Target, cysteine dioxygenase: MATTAPLFPCALETLGDLVPHDGILQPLELEDVARALVTRAEIWEPLVRIDRAQRRYELVYEDERMDAWVLSWMPGQGTGFHDHYISSVGLAVAAGAVREDQMRYGMPAIERHLRPGDARHGNPSYIHRVQHWEGEPAVTIHVYSPRLDWVGQYRVDEDGVVRREPSPGRNELKDQLIAEGALNGVLERF

Starting minibinder: MKKWRLKEMEILKPEKDEEGTEYIHIRSTYENEDGDEVIRDATMELEDFNSGFTPYNIIELDDDEQ

Computed backbone of the complex, before any changes:
């Protein structure tokens, strides 16, 4: 019995129907794709991982326009403040809850607690961090266009200067993939 | 015309002018596809920066601007 998805066996090809056009997607479009993927549990649920040692992530879909990932968050897991280089992001919660902090300079970050039904988007200059809030695990879907390549990581020096340094976007994810043998090509740190 | 990607960025503490408007000073380092680097300094109102009108992470510069 189907609840929210078609009964057809062609799951990966049906993801193309969720993506609204060829070419680069805008932030609100990415948010909509992320929300739609959340309703397709048959696609993302087998990709959920429970790993208390390190944050887990799995590729859901990738083409020339975008990629989509399922992230699993256990208590204590999160990111630092970052942007997504040239990519925009859509983010939706599939299970549990996460805390997103949106960076503002000279002011406290905007704190949001996101639960199933909630979604966010950001353009390439959007700076945020995400961390576990509720669930074992919390589960989020992240969609990027163009495909995630690099990120900028932000820190605040003791003198109060905010500094951005580039790093490969998949580096936050790649240690897990390399440990599992999923990436036979090497994602290099820069 | 070349595309320049944002590499490093420093954002200094806000300063106020005589009217109490807060400004920030930003130093950005960009790299093009040939590996050249360029530094751009900008001053903007803090409110404008926080509104999301931050410069795009990839910019195009005419040869005259290099």
């Amino acid at each position: 019995m189907a609840t929210t998805a078609p009964l057809f066996p062609c799951a990966l090809e049906t993801l193309g129907d969720l993506v609204p056009h060829d070419g680069i997607l805008q932030p609100l479009e990415l948010e909509d794709v992320a929300r739609a993927l959340v309703t397709r549990a048959e696609i993302w649920e087998p990709l959920v991982r429970i790993d208390r040692a390190q944050r887990r992530y799995e590729l859901v879909y990738e083409d020339e326009r975008m990629d989509a990932w399922v992230l699993s968050w256990m208590p204590g897991q999160g990111t630092g403040f970052h942007d997504h280089y040239i990519s925009s992001v859509g983010l939706a919660v599939a299970a549990g809850a996460v805390r997103e902090d949106q960076m503002r300079y000279g002011m406290p970050a905007i704190e949001r607690h996101l639960r199933p039904g909630d979604a966010r988007h950001g353009n390439p200059s959007y700076i945020h961090r995400v961390q576990h809030w509720e669930g074992e695990p919390a589960v989020t879907i992240h969609v990027y266009s163009p495909r995630l390549d690099w990120v900028g990581q932000y820190r605040v020096d003791e003198d109060g200067v905010v500094r951005r340094e580039p790093s490969p976007g998949r580096n936050e994810l790649k240690d897990q993939l390399i440990a599992e043998g999923a990436l036979n090509g090497v994602l290099e740190r820069f | 015309m070349k595309k320049w990607r944002l590499k490093e960025m420093e954002i200094l503490k806000p300063e106020k002018d005589e009217e109490g408007t807060e400004y920030i000073h930003i130093r950005s380092t960009y790299e093009n596809e040939d590996g050249d680097e360029v530094i751009r300094d900008a001053t903007m109102e803090l409110e404008d920066f926080n509104s999301g009108f931050t410069p795009y992470n990839i910019i195009e510069l005419d040869d005259d601007e290099q």

All structures and outcomes here were predicted by computer, and none was measured.

## Mutant 1: L12G

L12, in the loop after the binder's first strand, lay against target V161 and hydrogen bonded through its backbone to target Y105. With glycine, predicted affinity was about the same, and the starting design remained the parent. The V161 contact went, the backbone bond survived, and a shifted pose gave binder E8 a salt bridge to target R163. The leucine side chain seemed dispensable.

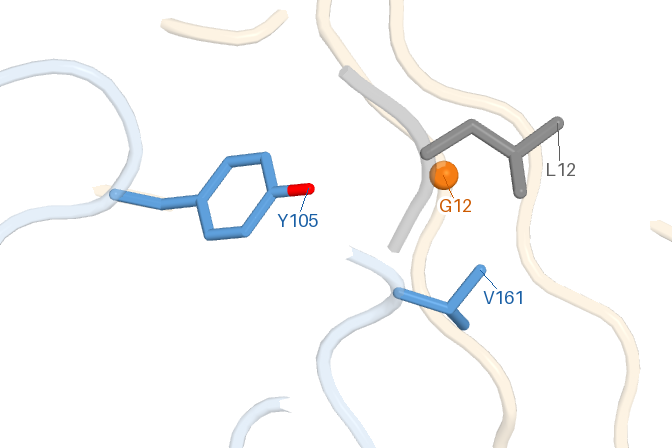
L12G beside target Y105 and V161, with the old side chain gray, the new residue orange and target residues blue. Throughout, dashed lines are the polar contacts of just the one model drawn; the text counts only contacts that most of the models share.

## Mutant 2: E8D

E8, on the binder's first strand, only grazed target R164 and P166. The aspartate mutant was a poorer predicted binder and was dropped. It could not be placed reliably on the target. The charge was unchanged, so shorter reach or aspartate's weaker preference for strands may have mattered.

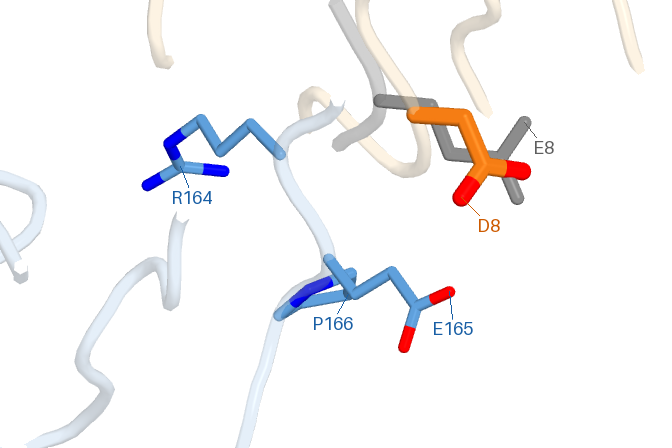
E8D with target R164, E165 and P166.

## Mutant 3: I24P

I24, on the binder's third strand, rested against target Y105. Proline was computed to be unfavorable, and no dependable binding pose emerged. Lacking a backbone NH, it probably disturbed the strand that presented this position to Y105.

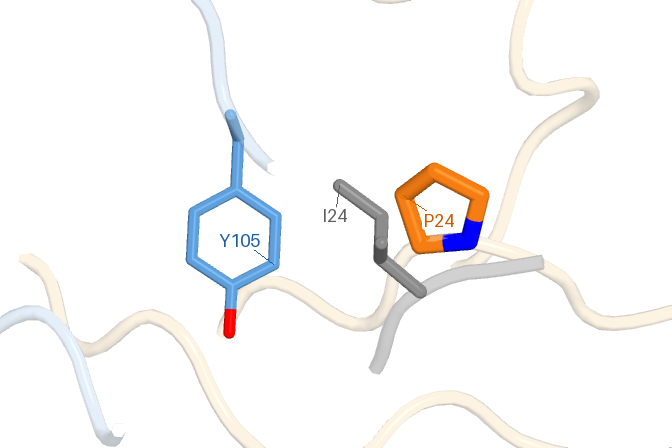
I24P laid onto the parent's pose, near target Y105.

## Mutant 4: L6Y

Binder L6 contacted target R164 from the first strand. With tyrosine there, the design was predicted to bind worse. Its position on the target became uncertain, perhaps because the large, rigid ring fitted poorly where leucine had been.

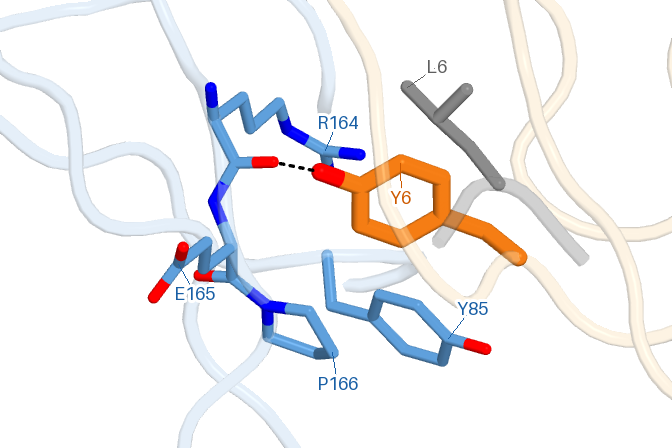
L6Y among target Y85, R164, E165 and P166.

## Mutant 5: F49I

F49, in the binder's helix, leaned on target Y105. The isoleucine mutant was a far better predicted binder and became the parent. I49 still touched Y105, while binder R5, E10 and P14 gained contacts with target I86, V161 and G106, respectively; binder M9 lost target Y154. The smaller hydrophobic side chain may have let the surrounding interface settle more closely.

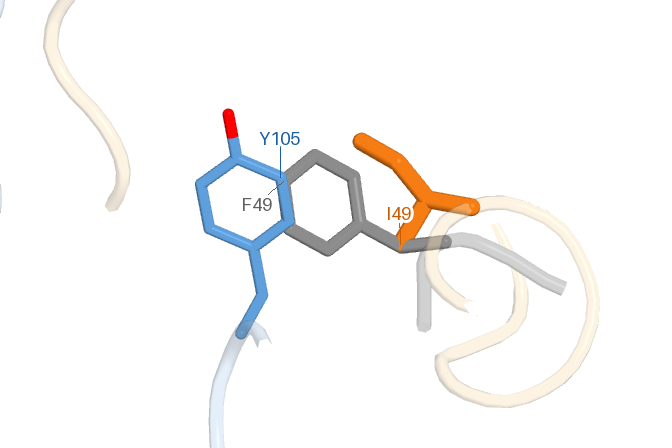
F49I next to target Y105.

## Mutant 6: K13Y

K13, in the loop after the binder's first strand, sat against target G160. Tyrosine made predicted affinity much lower, leaving the parent in place. No reliable pose was found. A flexible, positive lysine plausibly suited this target loop, which includes acidic D159, better than a neutral ring did.

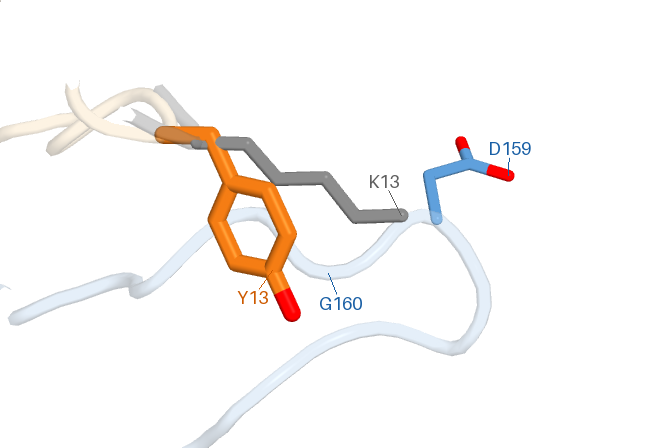
K13Y beside target D159 and G160.

## Mutant 7: Y56P

Binder loop residue Y56 touched and hydrogen bonded to target Y105 and S125. Proline left predicted binding essentially unchanged and was not adopted. P56 made no lasting contact, but the pose moved, linking binder E8 to target R163 and binder N57 to target R164. These gains may have offset the loss.

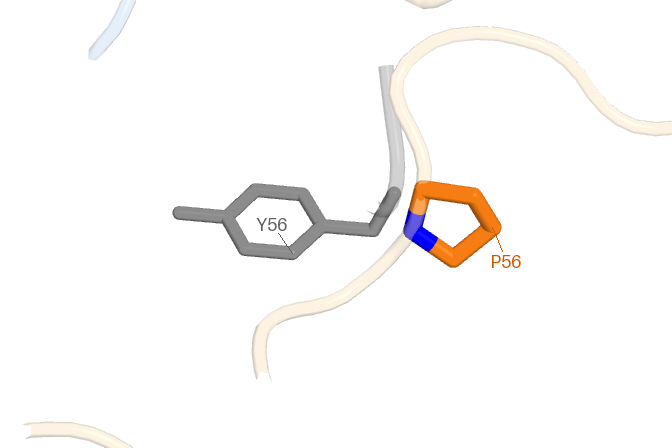
Y56P with the parent laid onto the new pose and no target residue near enough to draw.

## Mutant 8: N57D

N57, in the same binder loop, hydrogen bonded to target D83 and S125 and to the backbone of target Y85 and P124. Aspartate was computed to be highly unfavorable. In a shifted pose, D57 touched Y85 and formed a salt bridge with target R164, but the earlier hydrogen bonds were gone. The likely trouble was losing the amide donor and bringing a negative charge near D83.

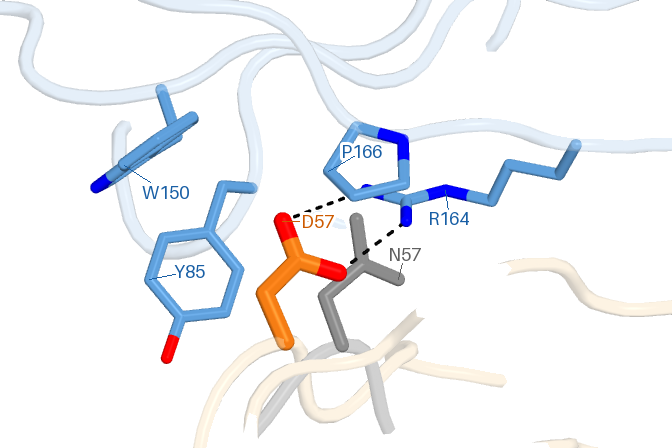
N57D with target Y85, W150, R164 and P166, the parent laid onto the new pose.

## Mutant 9: L6M

In the parent, first-strand L6 lay against target R164 and made a backbone hydrogen bond to it. The methionine mutant was predicted to bind better and became the parent, now L6M/F49I. The pose shifted and M6 met target P166. Binder R5 gained a hydrogen bond to target Y85, binder E8 a salt bridge to target R163, and binder I11 a contact with target Y154, although backbone bonds to R164 were lost. Methionine's flexible, unbranched chain may have allowed this arrangement.

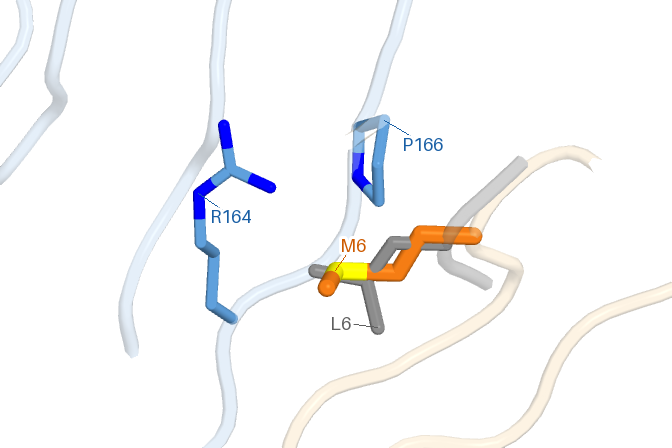
L6M near target R164 and P166, the parent laid onto the new pose.

## Mutant 10: I49F

This substitution restored phenylalanine in the binder's helix, where I49 touched target Y105. By the model, the mutant was far less likely to bind. F49 reached target Y105 and F190, but binder I11, P14 and I24 lost target Y154, G106 and Y105, respectively. Together with F49I, this suggested that the ring's bulk hindered packing elsewhere.

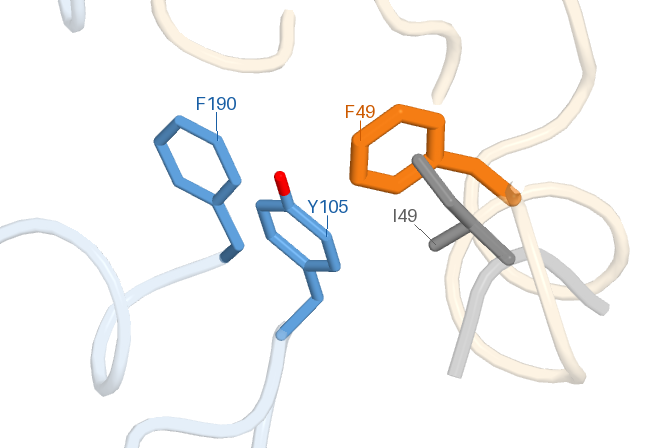
I49F with target Y105 and F190.

## Mutant 11: E10D

E10, on the binder's first strand, lay along target R163 and formed a salt bridge with it. Aspartate was computed to be roughly neutral, so the parent kept glutamate. D10 retained the salt bridge and touched target V161. Side-chain length apparently mattered little while the charge pair survived.

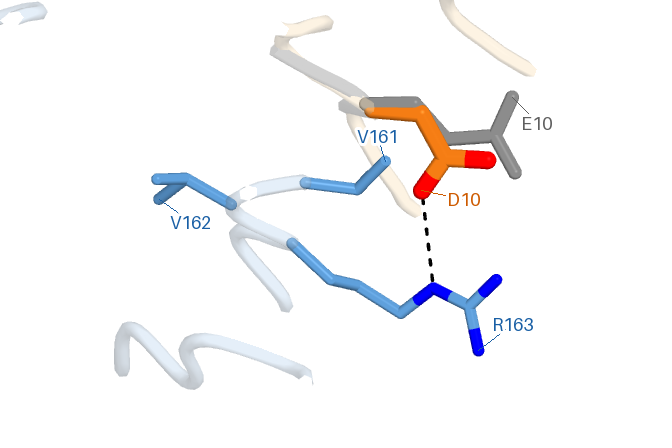
E10D alongside target V161, V162 and R163.

## Mutant 12: T54A

T54, in the loop after the binder's helix, rested on target P124. Predicted affinity was much lower with alanine. A54 only brushed target S125, and despite new hydrogen bonds nearby, binder P55 lost target R164 and binder R5 lost its bond to target Y85. Threonine's extra bulk probably helped seat the loop.

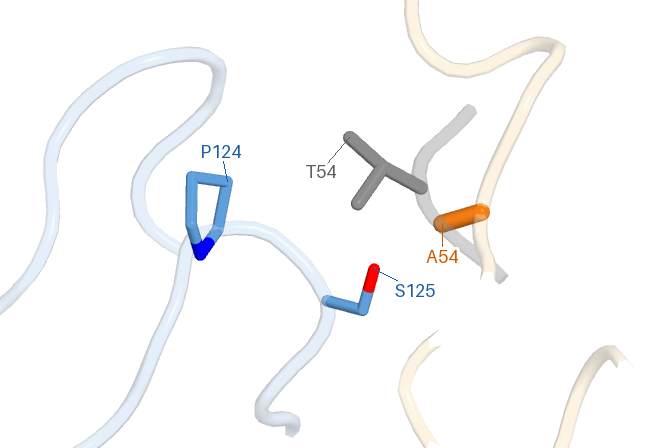
T54A beside target P124 and S125.

## Mutant 13: F53Y

Binder loop residue F53 lay against target Y105. The tyrosine mutant was a far poorer predicted binder. Y53 held no stable contact, and neighboring T54 lost target P124. The added hydroxyl may have been hard to accommodate among the hydrophobic side chains around Y105.

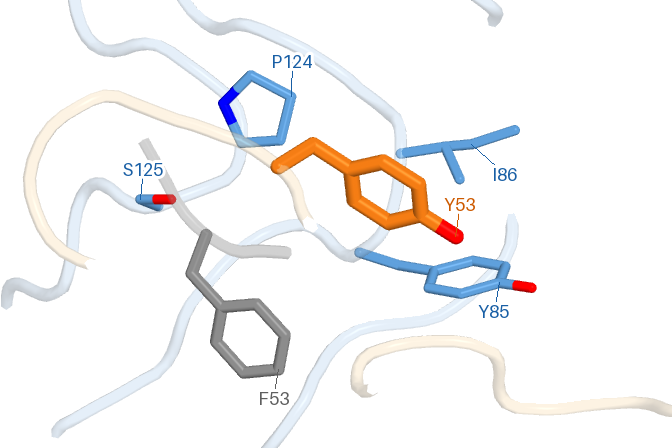
F53Y with target Y85, I86, P124 and S125, the parent laid onto the new pose.

## Mutant 14: I49K

Lysine replaced I49, the binder helix residue contacting target Y105. The mutant was predicted to bind much worse. K49 did not steadily engage the target, and binder N50 lost its hydrogen bond to the Y105 backbone. A charge probably suited this nonpolar patch badly; the position appeared to need both hydrophobicity and modest size.

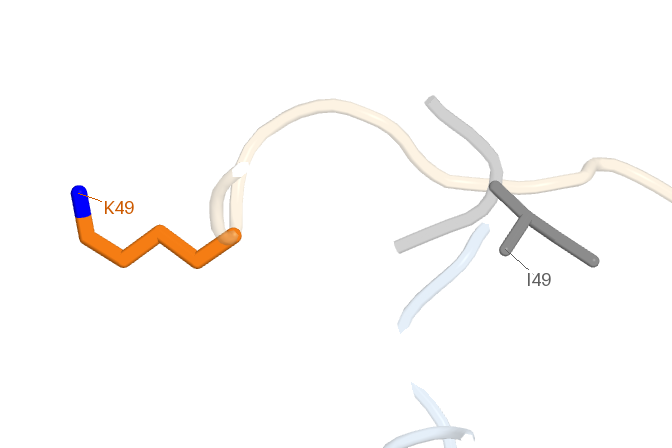
I49K with the parent laid onto the new pose and no target residue within drawing range.

## Mutant 15: N57E

In the current parent, loop residue N57 touched target Y85 and hydrogen bonded to target R164. Glutamate was computed to be strongly unfavorable. E57 found no lasting partner, and binder M6 moved from target P166 to R164. As with aspartate, an acid seemed unable to replace the neutral amide, even near an arginine.

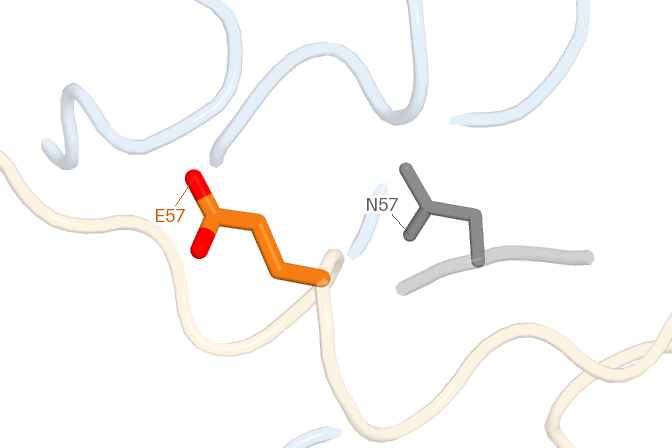
N57E with the parent laid onto the new pose and no target residue close enough to show.

## Mutant 16: N57Y

Binder N57, with its contacts to target Y85 and R164, was next changed to tyrosine. The model made this mutant far less likely to bind. Y57 hydrogen bonded to target D83 and the target P124 backbone and lay against R164, but binder M6, I11 and P55 lost contacts. The larger residue may have made its own interactions at their expense.

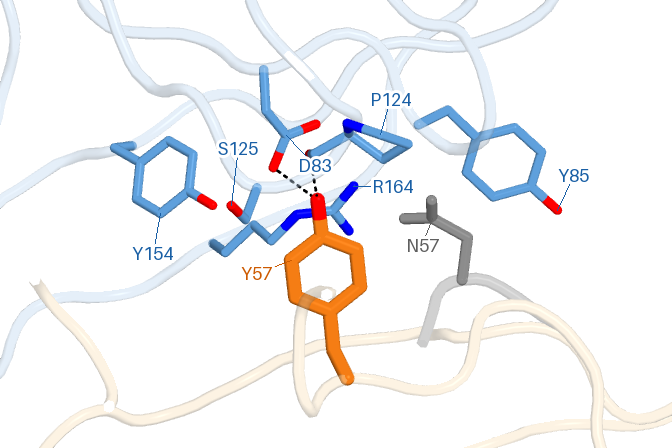
N57Y among target D83, Y85, P124 and R164, the parent laid onto the new pose.

## Mutant 17: M9Y

M9, on the binder's first strand, touched target R164 and paired with it backbone to backbone. Predicted affinity was far lower with tyrosine, and the parent was retained. The mutant had no trustworthy pose to explain the result, though the ring might have crowded the strand pairing.

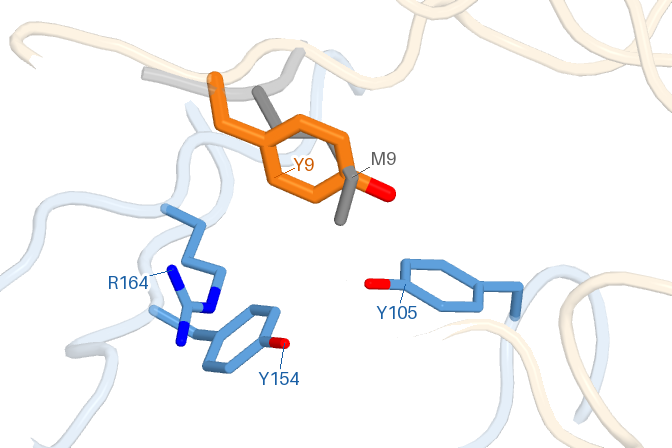
M9Y with target Y105, Y154 and R164.

## Final design and lessons

The best design was L6M/F49I, a far better predicted binder than the start: MKKWRMKEMEILKPEKDEEGTEYIHIRSTYENEDGDEVIRDATMELEDINSGFTPYNIIELDDDEQ

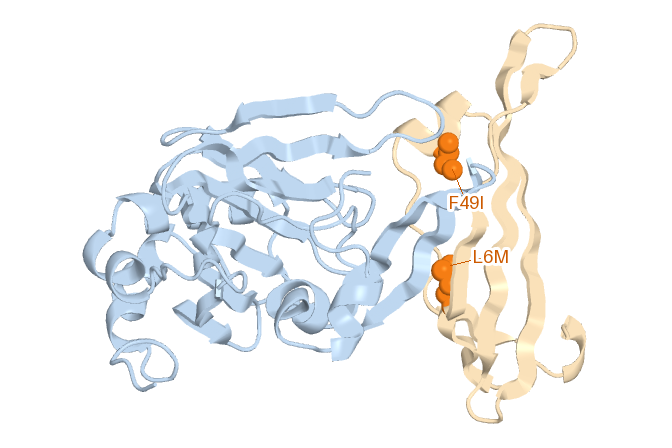
The final complex, with the target pale blue, the binder pale orange and the L6M/F49I side chains as orange spheres.

The predictions favored a binder strand paired with the target's, through backbone bonds from binder M9 and I11 to target R164 and V162. Acidic side chains complemented the target's arginines: binder E8 met target R155 and R163, and binder E10 met R163. Aspartate was tolerated at binder position 10 but not at 8. Methionine was preferred at 6, and the side chain at 12 appeared expendable.

Around target Y105, the model favored a hydrophobic cluster of binder I11, I24, L46, I49 and F53, with N50 bonding to the Y105 backbone. Isoleucine at 49 far outperformed phenylalanine and lysine. In the following binder loop, the predictions favored threonine at 54 against target P124 and a small neutral amide at 57 beside target Y85 and R164.

The computed results argued against tyrosine at binder positions 6, 9, 13, 53 and 57, acids at 57, alanine at 54 and proline in the strand at 24. A new local contact was no guarantee of higher predicted affinity when other parts of the interface loosened.